An antibody Fv against a bacterial pleckstrin homology domain

The starting design is an antibody Fv that rests on the strands and loops of a pleckstrin homology domain-containing protein from Bacillaceae. All structures and outcomes here are computed estimates, not measurements.

Target sequence: MLSDHSIGYIEVKREIDFYYQMQHIEMQFELQLNLGGITSARHQFDLEHVIDVSHKPFSFGGGILYLHTNQGVFPYNIQVDPTYFIHAFKSLKSKK

Starting design: VH: QVQLVQSGAEVKKPGSSVKVSCKASGYDFELSYMNWVRQAPGQGLEYLGIIFIYTDSANYNEKFKGRVTITADKSTSTAYMELSSLRSEDTAVYYCARTYYDPYGPLNLEFVWGQGTMVTVSS VL: DVVMTQSPLSLPVTLGQPASISCRSSQSLLDKFGNTYLYWFQQRPGQSPRRLIYQASNRASGVPDRFSGSGSGTDFTLKISRVEAEDVGVYYCMQTYKLLITFGQGTKLEIK

Modelled complex:
Amino acid sequence: MLSDHSIGYIEVKREIDFYYQMQHIEMQFELQLNLGGITSARHQFDLEHVIDVSHKPFSFGGGILYLHTNQGVFPYNIQVDPTYFIHAFKSLKSKK
Amino acid sequence: QVQLVQSGAEVKKPGSSVKVSCKASGYDFELSYMNWVRQAPGQGLEYLGIIFIYTDSANYNEKFKGRVTITADKSTSTAYMELSSLRSEDTAVYYCARTYYDPYGPLNLEFVWGQGTMVTVSS
Amino acid sequence: DVVMTQSPLSLPVTLGQPASISCRSSQSLLDKFGNTYLYWFQQRPGQSPRRLIYQASNRASGVPDRFSGSGSGTDFTLKISRVEAEDVGVYYCMQTYKLLITFGQGTKLEIK
């Protein structure tokens, strides 16, 4: 297996259920990182086009992971410490 | 709603500097990019550079060889472009432009442009 | 730098007739995932630029369907199927493949 790395993120969706009541549904996804780039549920980025990855921490862990790309800033609500993922990104960027 | 309001027109002498401001509202200023573009009278668009406001990191068109400086003040949601050693060919309308995309949509870079700032360089 | 070259630079057109503008980039704007980082903008007299086409061929919201974009790699075309009076202005191709944006020279469309 190549050195693929992943980090989980969530999206919260507001839905009206069968009984017409508002529900908040937490959906789980992954960012995947390899030499080809970074892939999310919604987007695929060539590694060349990801300029940087940064983190805005929350008090009790997790936070928002930001991909800084040629197209803009992409936020991902993460529930875990992203240090391994950020380090892996920087390591892969240095090999190119 | 997203708005970019630029500082007013300026008349400058050759050799001086100009600093154009771009006040942003209606979005998270820190998590966006700000671009600067100019357009000389009767001419096309010319890109000056970009600032990543979150990291306070700017990148410039090499043509300007260190004459341009792009900065931002996060506390006032204001970006700045300073052009030094002005020449008559720097006479142009200077635009700020925010680039962004809907993170839940396709890769489709959106632009919001300021109203432009006329800078006239004459002796 | 990615150099963007437009032709023609001046385009007089009779109302109701088609118009076509070419744009060539000095390198491919296509990534390995099929994204093409080519945009078309319209600048009407006295106004800020307005995006028409994103990703080479997709119309932006609110853009009439008489505008269409095509091409891939390095060669791109903007077409207007029937030119209307409101279409007067300057049209630019623009690349975002590199962080530093570059524009074509612009094509001035006029009604003759």

Numbering is sequential along each chain. Binder residues are marked VH or VL, and unmarked ones belong to the target. The first two VH loops cover the strand residues Ile51, Tyr66, His68 and Val73, while CDR-H3 reaches Arg42, His43 and Phe74. VL meets the strand from Gln44 to Asp46, the helical Glu48 and His49, and the loop bearing Asn70 and Gln71.

Round 1 changes VL Tyr37 to Phe, and predicted binding stays put. Removing the hydroxyl in CDR-L1 costs a hydrogen bond to His49, but the ring still lies against His49 and Gln71, so the bond seems dispensable. Here, as after any tie or loss, the baseline (the best design so far) is unchanged.

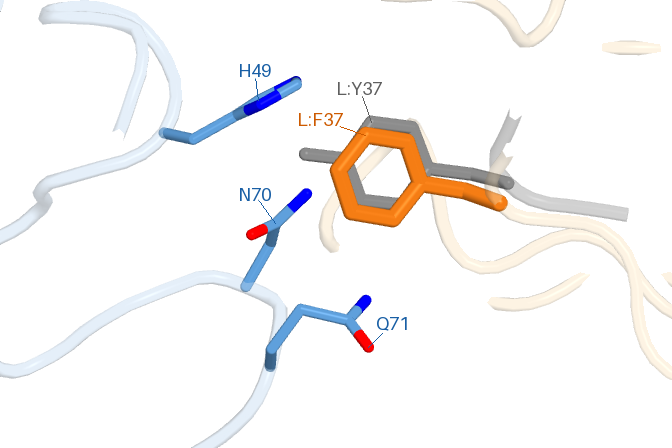
VL Tyr37 to Phe, with the old side chain gray, the new one orange, and target His49, Asn70 and Gln71 blue. These views use one predicted model apiece and draw its polar contacts as dashes; a bond that most other predictions lack is treated as absent in the text.

With VH Thr55 to Ile in round 2, the binder is predicted to hold the target more tightly. Threonine in this CDR-H2 position only grazes Asp52, whereas isoleucine settles against both Asp52 and His68. The added nonpolar surface probably outweighs the loss of a backbone hydrogen bond between VH Gly105 and His43. The edit enters the baseline.

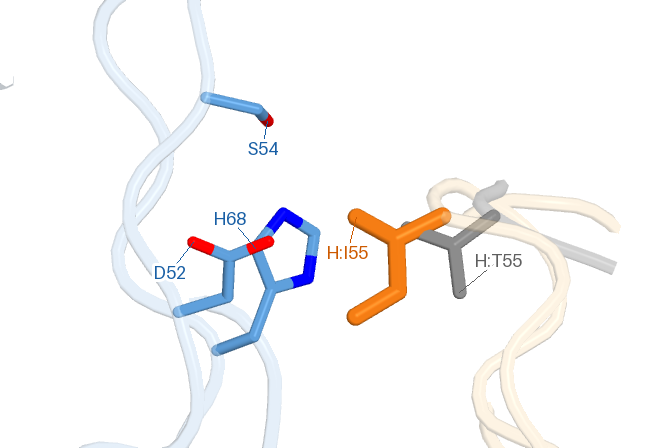
VH Thr55 to Ile, with target Asp52, Ser54 and His68.

In round 3, VH Tyr54 to Asp is predicted to weaken binding. Tyrosine spans Tyr66 and His68, while aspartate hydrogen-bonds to His68 and gives up the packing. A short, charged side chain is probably poor cover for this aromatic patch.

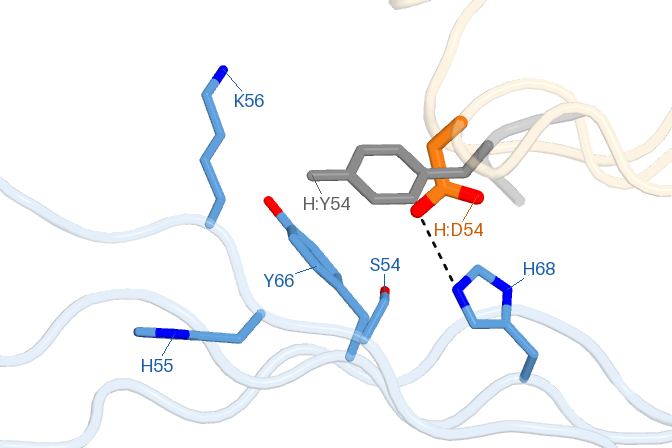
VH Tyr54 to Asp, with target Ser54, His55, Lys56, Tyr66 and His68.

In a word, the prediction for VL Tyr37 to Thr in round 4 is worse. The ring leans on His49 and Gln71, but threonine scarcely reaches Gln71 and leaves His49 behind. Since phenylalanine is tolerated, the ring appears to be the useful part.

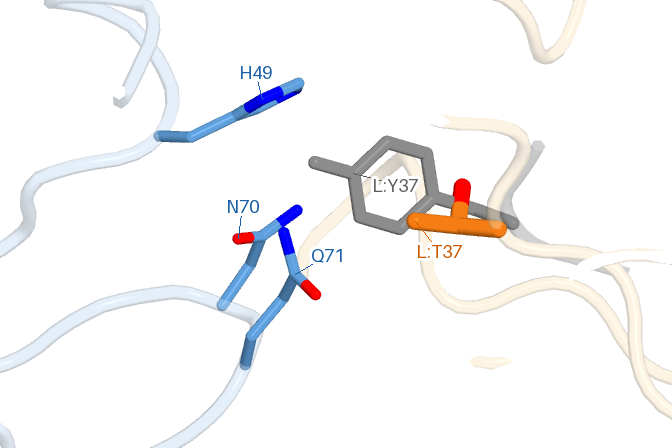
VL Tyr37 to Thr, with target His49, Asn70 and Gln71.

Round 5 builds VH Leu31 to Ile from the baseline, and the variant is modelled as neither stronger nor weaker. Either isomer offers Tyr66 a similar aliphatic surface from CDR-H1, and the accompanying shifts in CDR-H3 contacts bring no evident benefit.

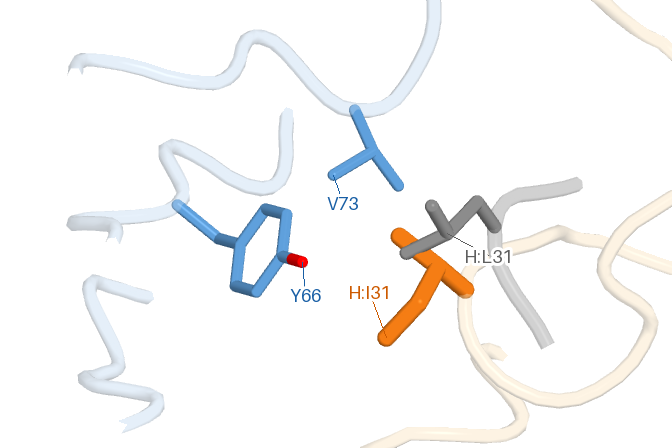
VH Leu31 to Ile, with target Tyr66 and Val73.

Owing to VH Leu31 to Phe in round 6, the modelled interaction is undermined. Phenylalanine still meets Tyr66, and VH Gly105 even regains its bond to His43, so the contacts do not explain the decline. The site may simply suit a smaller, aliphatic group.

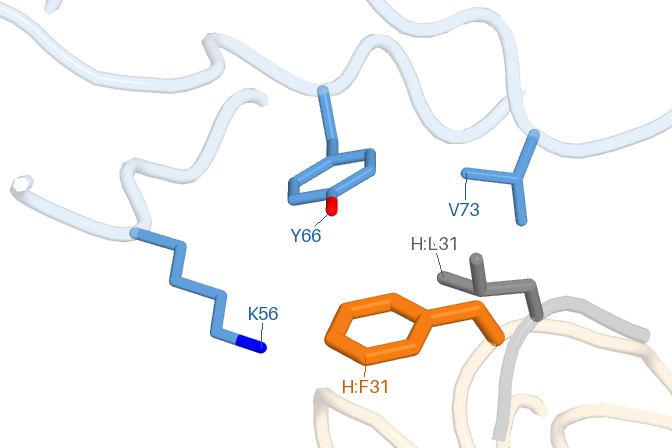
VH Leu31 to Phe, with target Lys56, Tyr66 and Val73.

Round 7 changes VH Ile55 to Gly, and predicted binding goes down. Without a side chain, the position lets go of Asp52 and His68. VH Tyr54 also parts from Tyr66, and VH Tyr33 loses its bond to the Gly72 backbone, although VH Tyr101 gains contact with Gly72 and Val73. Together with round 2, this suggests that bulk here both covers the strand and steadies neighbouring residues.

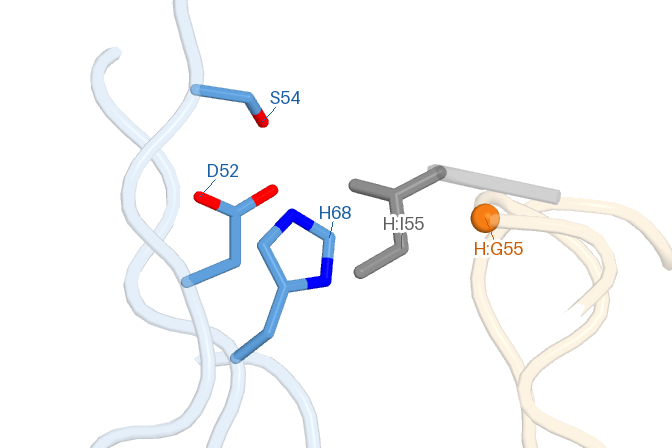
VH Ile55 to Gly, with target Asp52, Ser54 and His68.

With VH Tyr101 to Phe in round 8, the binder is expected to bind just as tightly. This CDR-H3 ring remains against His43 and Phe74 while losing its hydrogen bond to His43. Again a tyrosine hydroxyl seems to add little, perhaps because water is an equally good partner for it.

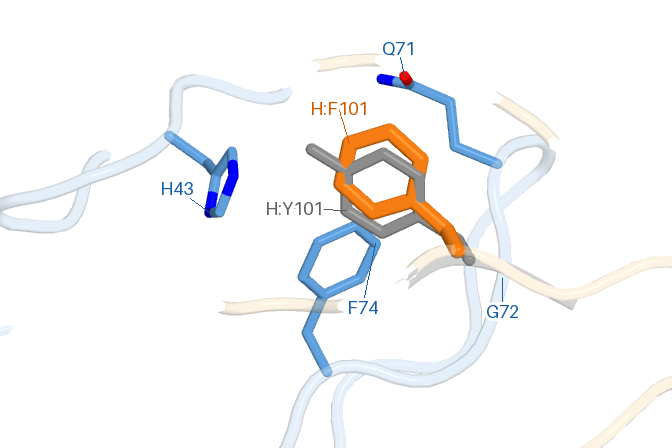
VH Tyr101 to Phe, with target His43, Gln71, Gly72 and Phe74.

In round 9, VL Lys32 to Asn is predicted to leave binding unchanged. Lysine donates a hydrogen bond to the backbone of Gly36, and the shorter asparagine bonds to Asp46 instead, apparently an even trade.

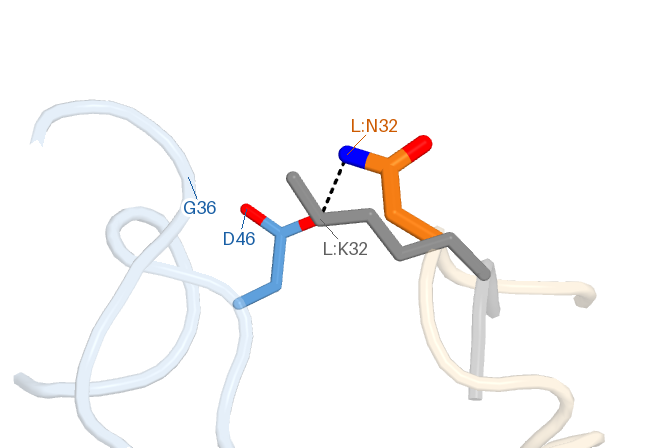
VL Lys32 to Asn, with target Gly36 and Asp46.

Put briefly, the prediction for VH Phe52 to Leu in round 10 is far better. Both side chains press on Ile51 from CDR-H2. Elsewhere, the VL Thr96 backbone gains a hydrogen bond to Gln71, and VL Lys98 loses its salt bridge to Glu48. These changes hardly account for so large a gain, though leucine may fit Ile51 more comfortably and let the Fv seat better. The edit joins VH Ile55 in the baseline.

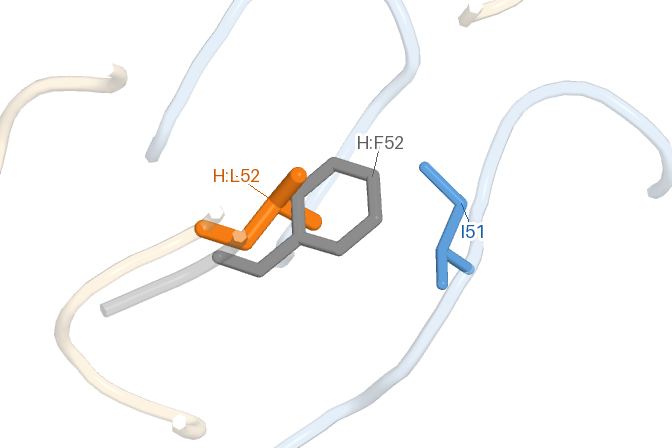
VH Phe52 to Leu, with target Ile51.

Round 11 builds VL Tyr37 to Phe on this new baseline, and computed binding is neither stronger nor weaker. The ring keeps His49 and Gln71, although Gln71 loses its hydrogen bonds to VL Thr96 and its contact with VH Leu109. The hydroxyl thus looks optional in both backgrounds.

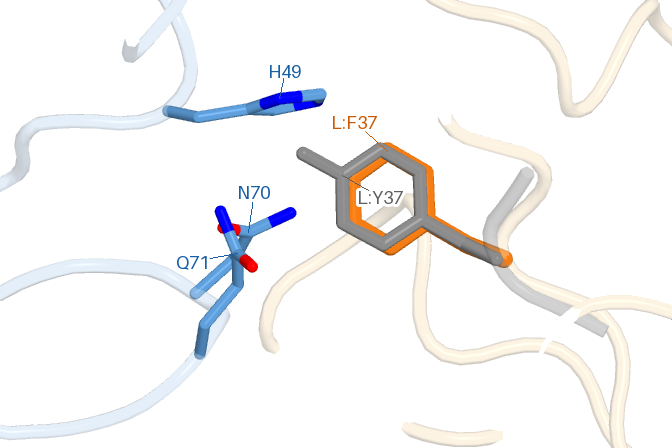
VL Tyr37 to Phe, with target His49, Asn70 and Gln71.

After VL Lys32 to Ser in round 12, the modelled interaction is undisturbed. Like asparagine, serine exchanges Gly36 for a hydrogen bond to Asp46. VL Phe33 picks up Thr39 and VH Gly105 bonds to His43, but VL Asp31 comes near the similarly charged Asp46, which may offset those gains.

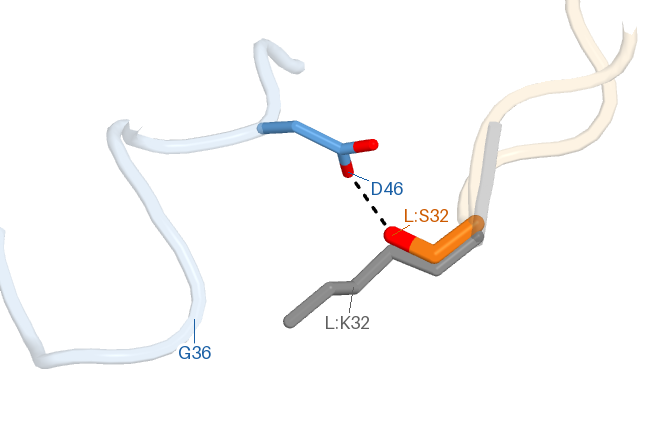
VL Lys32 to Ser, with target Gly36 and Asp46.

Round 13 changes VH Tyr54 to Leu, and predicted binding holds level. Leucine covers Tyr66 and His68 as tyrosine does, and the salt bridge from VL Lys98 to Glu48 returns. Set beside the aspartate result, this implies that the patch needs hydrophobic cover, which need not be aromatic.

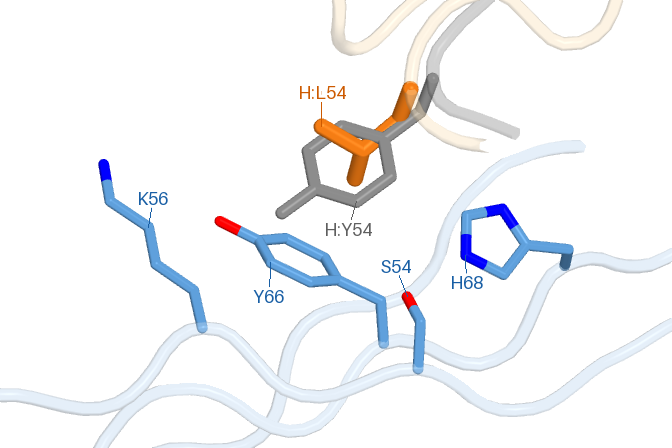
VH Tyr54 to Leu, with target Ser54, Lys56, Tyr66 and His68.

With VH Tyr104 to Phe in round 14, the binder is predicted to hold on just as firmly. Either ring lies along Arg42. The variant adds a backbone hydrogen bond to that residue and restores the VL Lys98 salt bridge, without evident advantage.

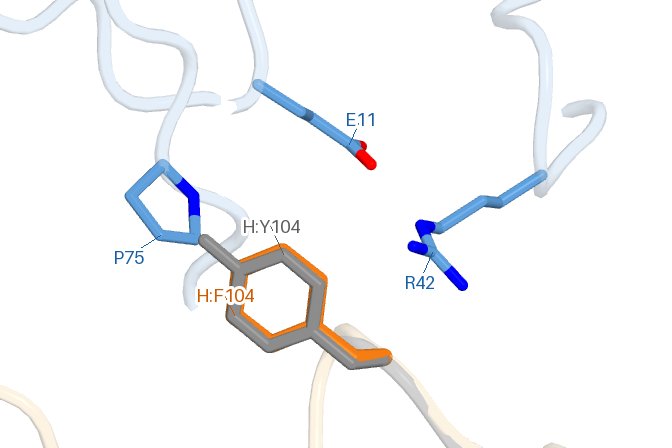
VH Tyr104 to Phe, with target Glu11, Arg42 and Pro75.

In round 15, VH Tyr101 to Asn is predicted to strengthen binding. Asparagine keeps Phe74 but relinquishes His43. Further along CDR-H3, the VH Gly105 backbone now bonds to His43, and VH Leu107 comes to rest on Phe45 and Phe74. Because removing the hydroxyl alone is neutral, replacing the ring with a small amide probably gives the loop room to settle. The edit is carried into the baseline.

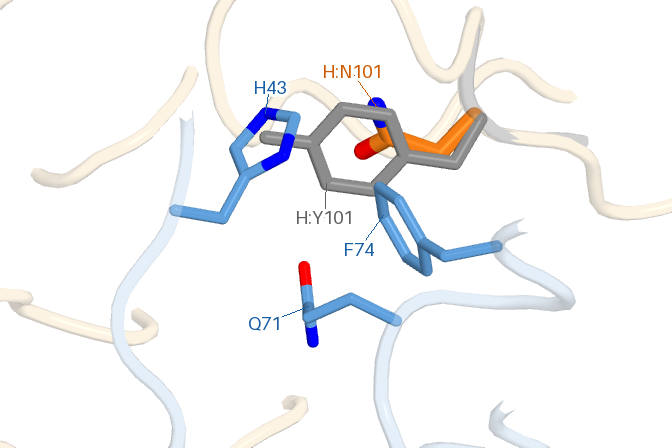
VH Tyr101 to Asn, with target His43, Gln71 and Phe74.

In a word, the prediction for VH Tyr104 to Asp in round 16 is neutral. Packing against Arg42 disappears, while the backbone hydrogen bond to it survives. Aspartate forms no salt bridge with the arginine, and the side chain here seems to matter little.

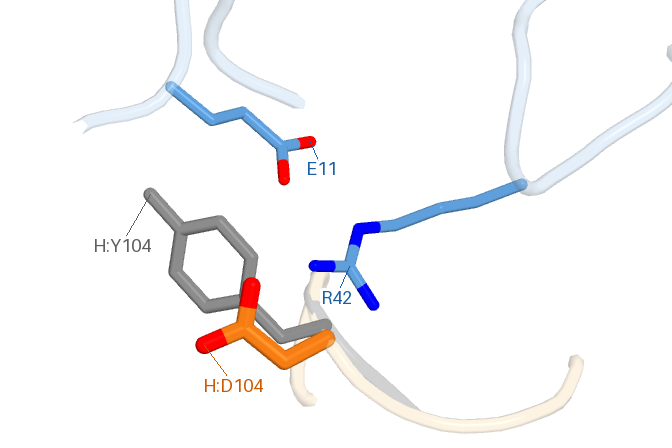
VH Tyr104 to Asp, with target Glu11 and Arg42.

Round 17 builds VL Asn35 to Phe from the baseline, giving a binder computed to be no stronger and no weaker. Asparagine hydrogen-bonds to the Gln44 backbone, whereas phenylalanine only brushes that residue, and VL Phe33 slips off Asp46. These contacts appear to be expendable.

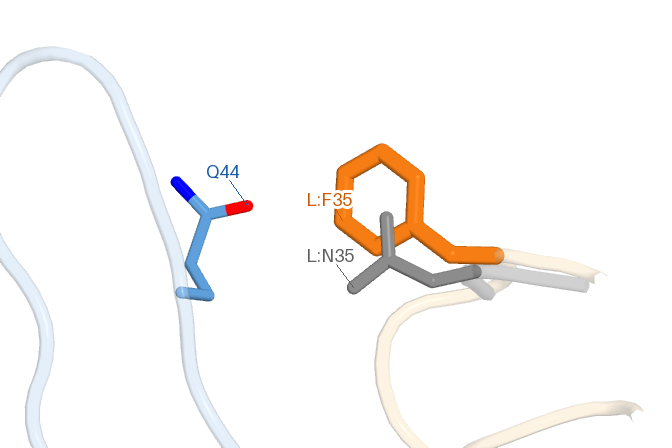
VL Asn35 to Phe, with target Gln44.

The best design of the series combines VH Phe52 to Leu, VH Thr55 to Ile and VH Tyr101 to Asn. It is predicted to bind far better than the start, and its interface is modelled with confidence.

Final design: VH: QVQLVQSGAEVKKPGSSVKVSCKASGYDFELSYMNWVRQAPGQGLEYLGIILIYIDSANYNEKFKGRVTITADKSTSTAYMELSSLRSEDTAVYYCARTYNDPYGPLNLEFVWGQGTMVTVSS VL: DVVMTQSPLSLPVTLGQPASISCRSSQSLLDKFGNTYLYWFQQRPGQSPRRLIYQASNRASGVPDRFSGSGSGTDFTLKISRVEAEDVGVYYCMQTYKLLITFGQGTKLEIK

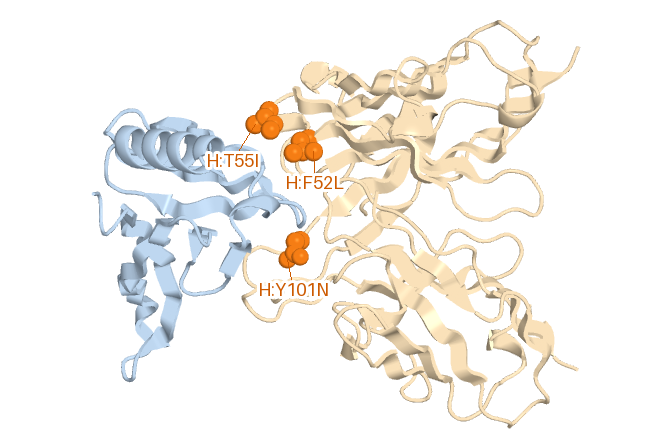
The final complex, with the target pale blue, the binder pale orange, and side chains that differ from the start as orange spheres.

The predictions favor well-fitted hydrophobic cover over this target's strands. That means leucine at VH 52 against Ile51, isoleucine at VH 55 against His68, tyrosine or leucine at VH 54 across Tyr66 and His68, and leucine or isoleucine at VH 31 against Tyr66. They prefer asparagine to a ring at VH 101, with VH Leu107 reaching Phe45 and Phe74, and they favor a ring at VL 37 beside His49 and Gln71.

Hydrogen bonds from VH Tyr33, VL Tyr39, VL Thr96 and VL Tyr97 hold the target's Thr69 to Gly72 stretch in both the starting and final models, although no edit tests them. VL 32, VL 35 and VH 104 tolerate the replacements tried. The predictions argue against phenylalanine at VH 31 or VH 52, aspartate at VH 54, glycine or threonine at VH 55, and threonine at VL 37. Across these variants, they reward side-chain size and fit more than any individual side-chain hydrogen bond.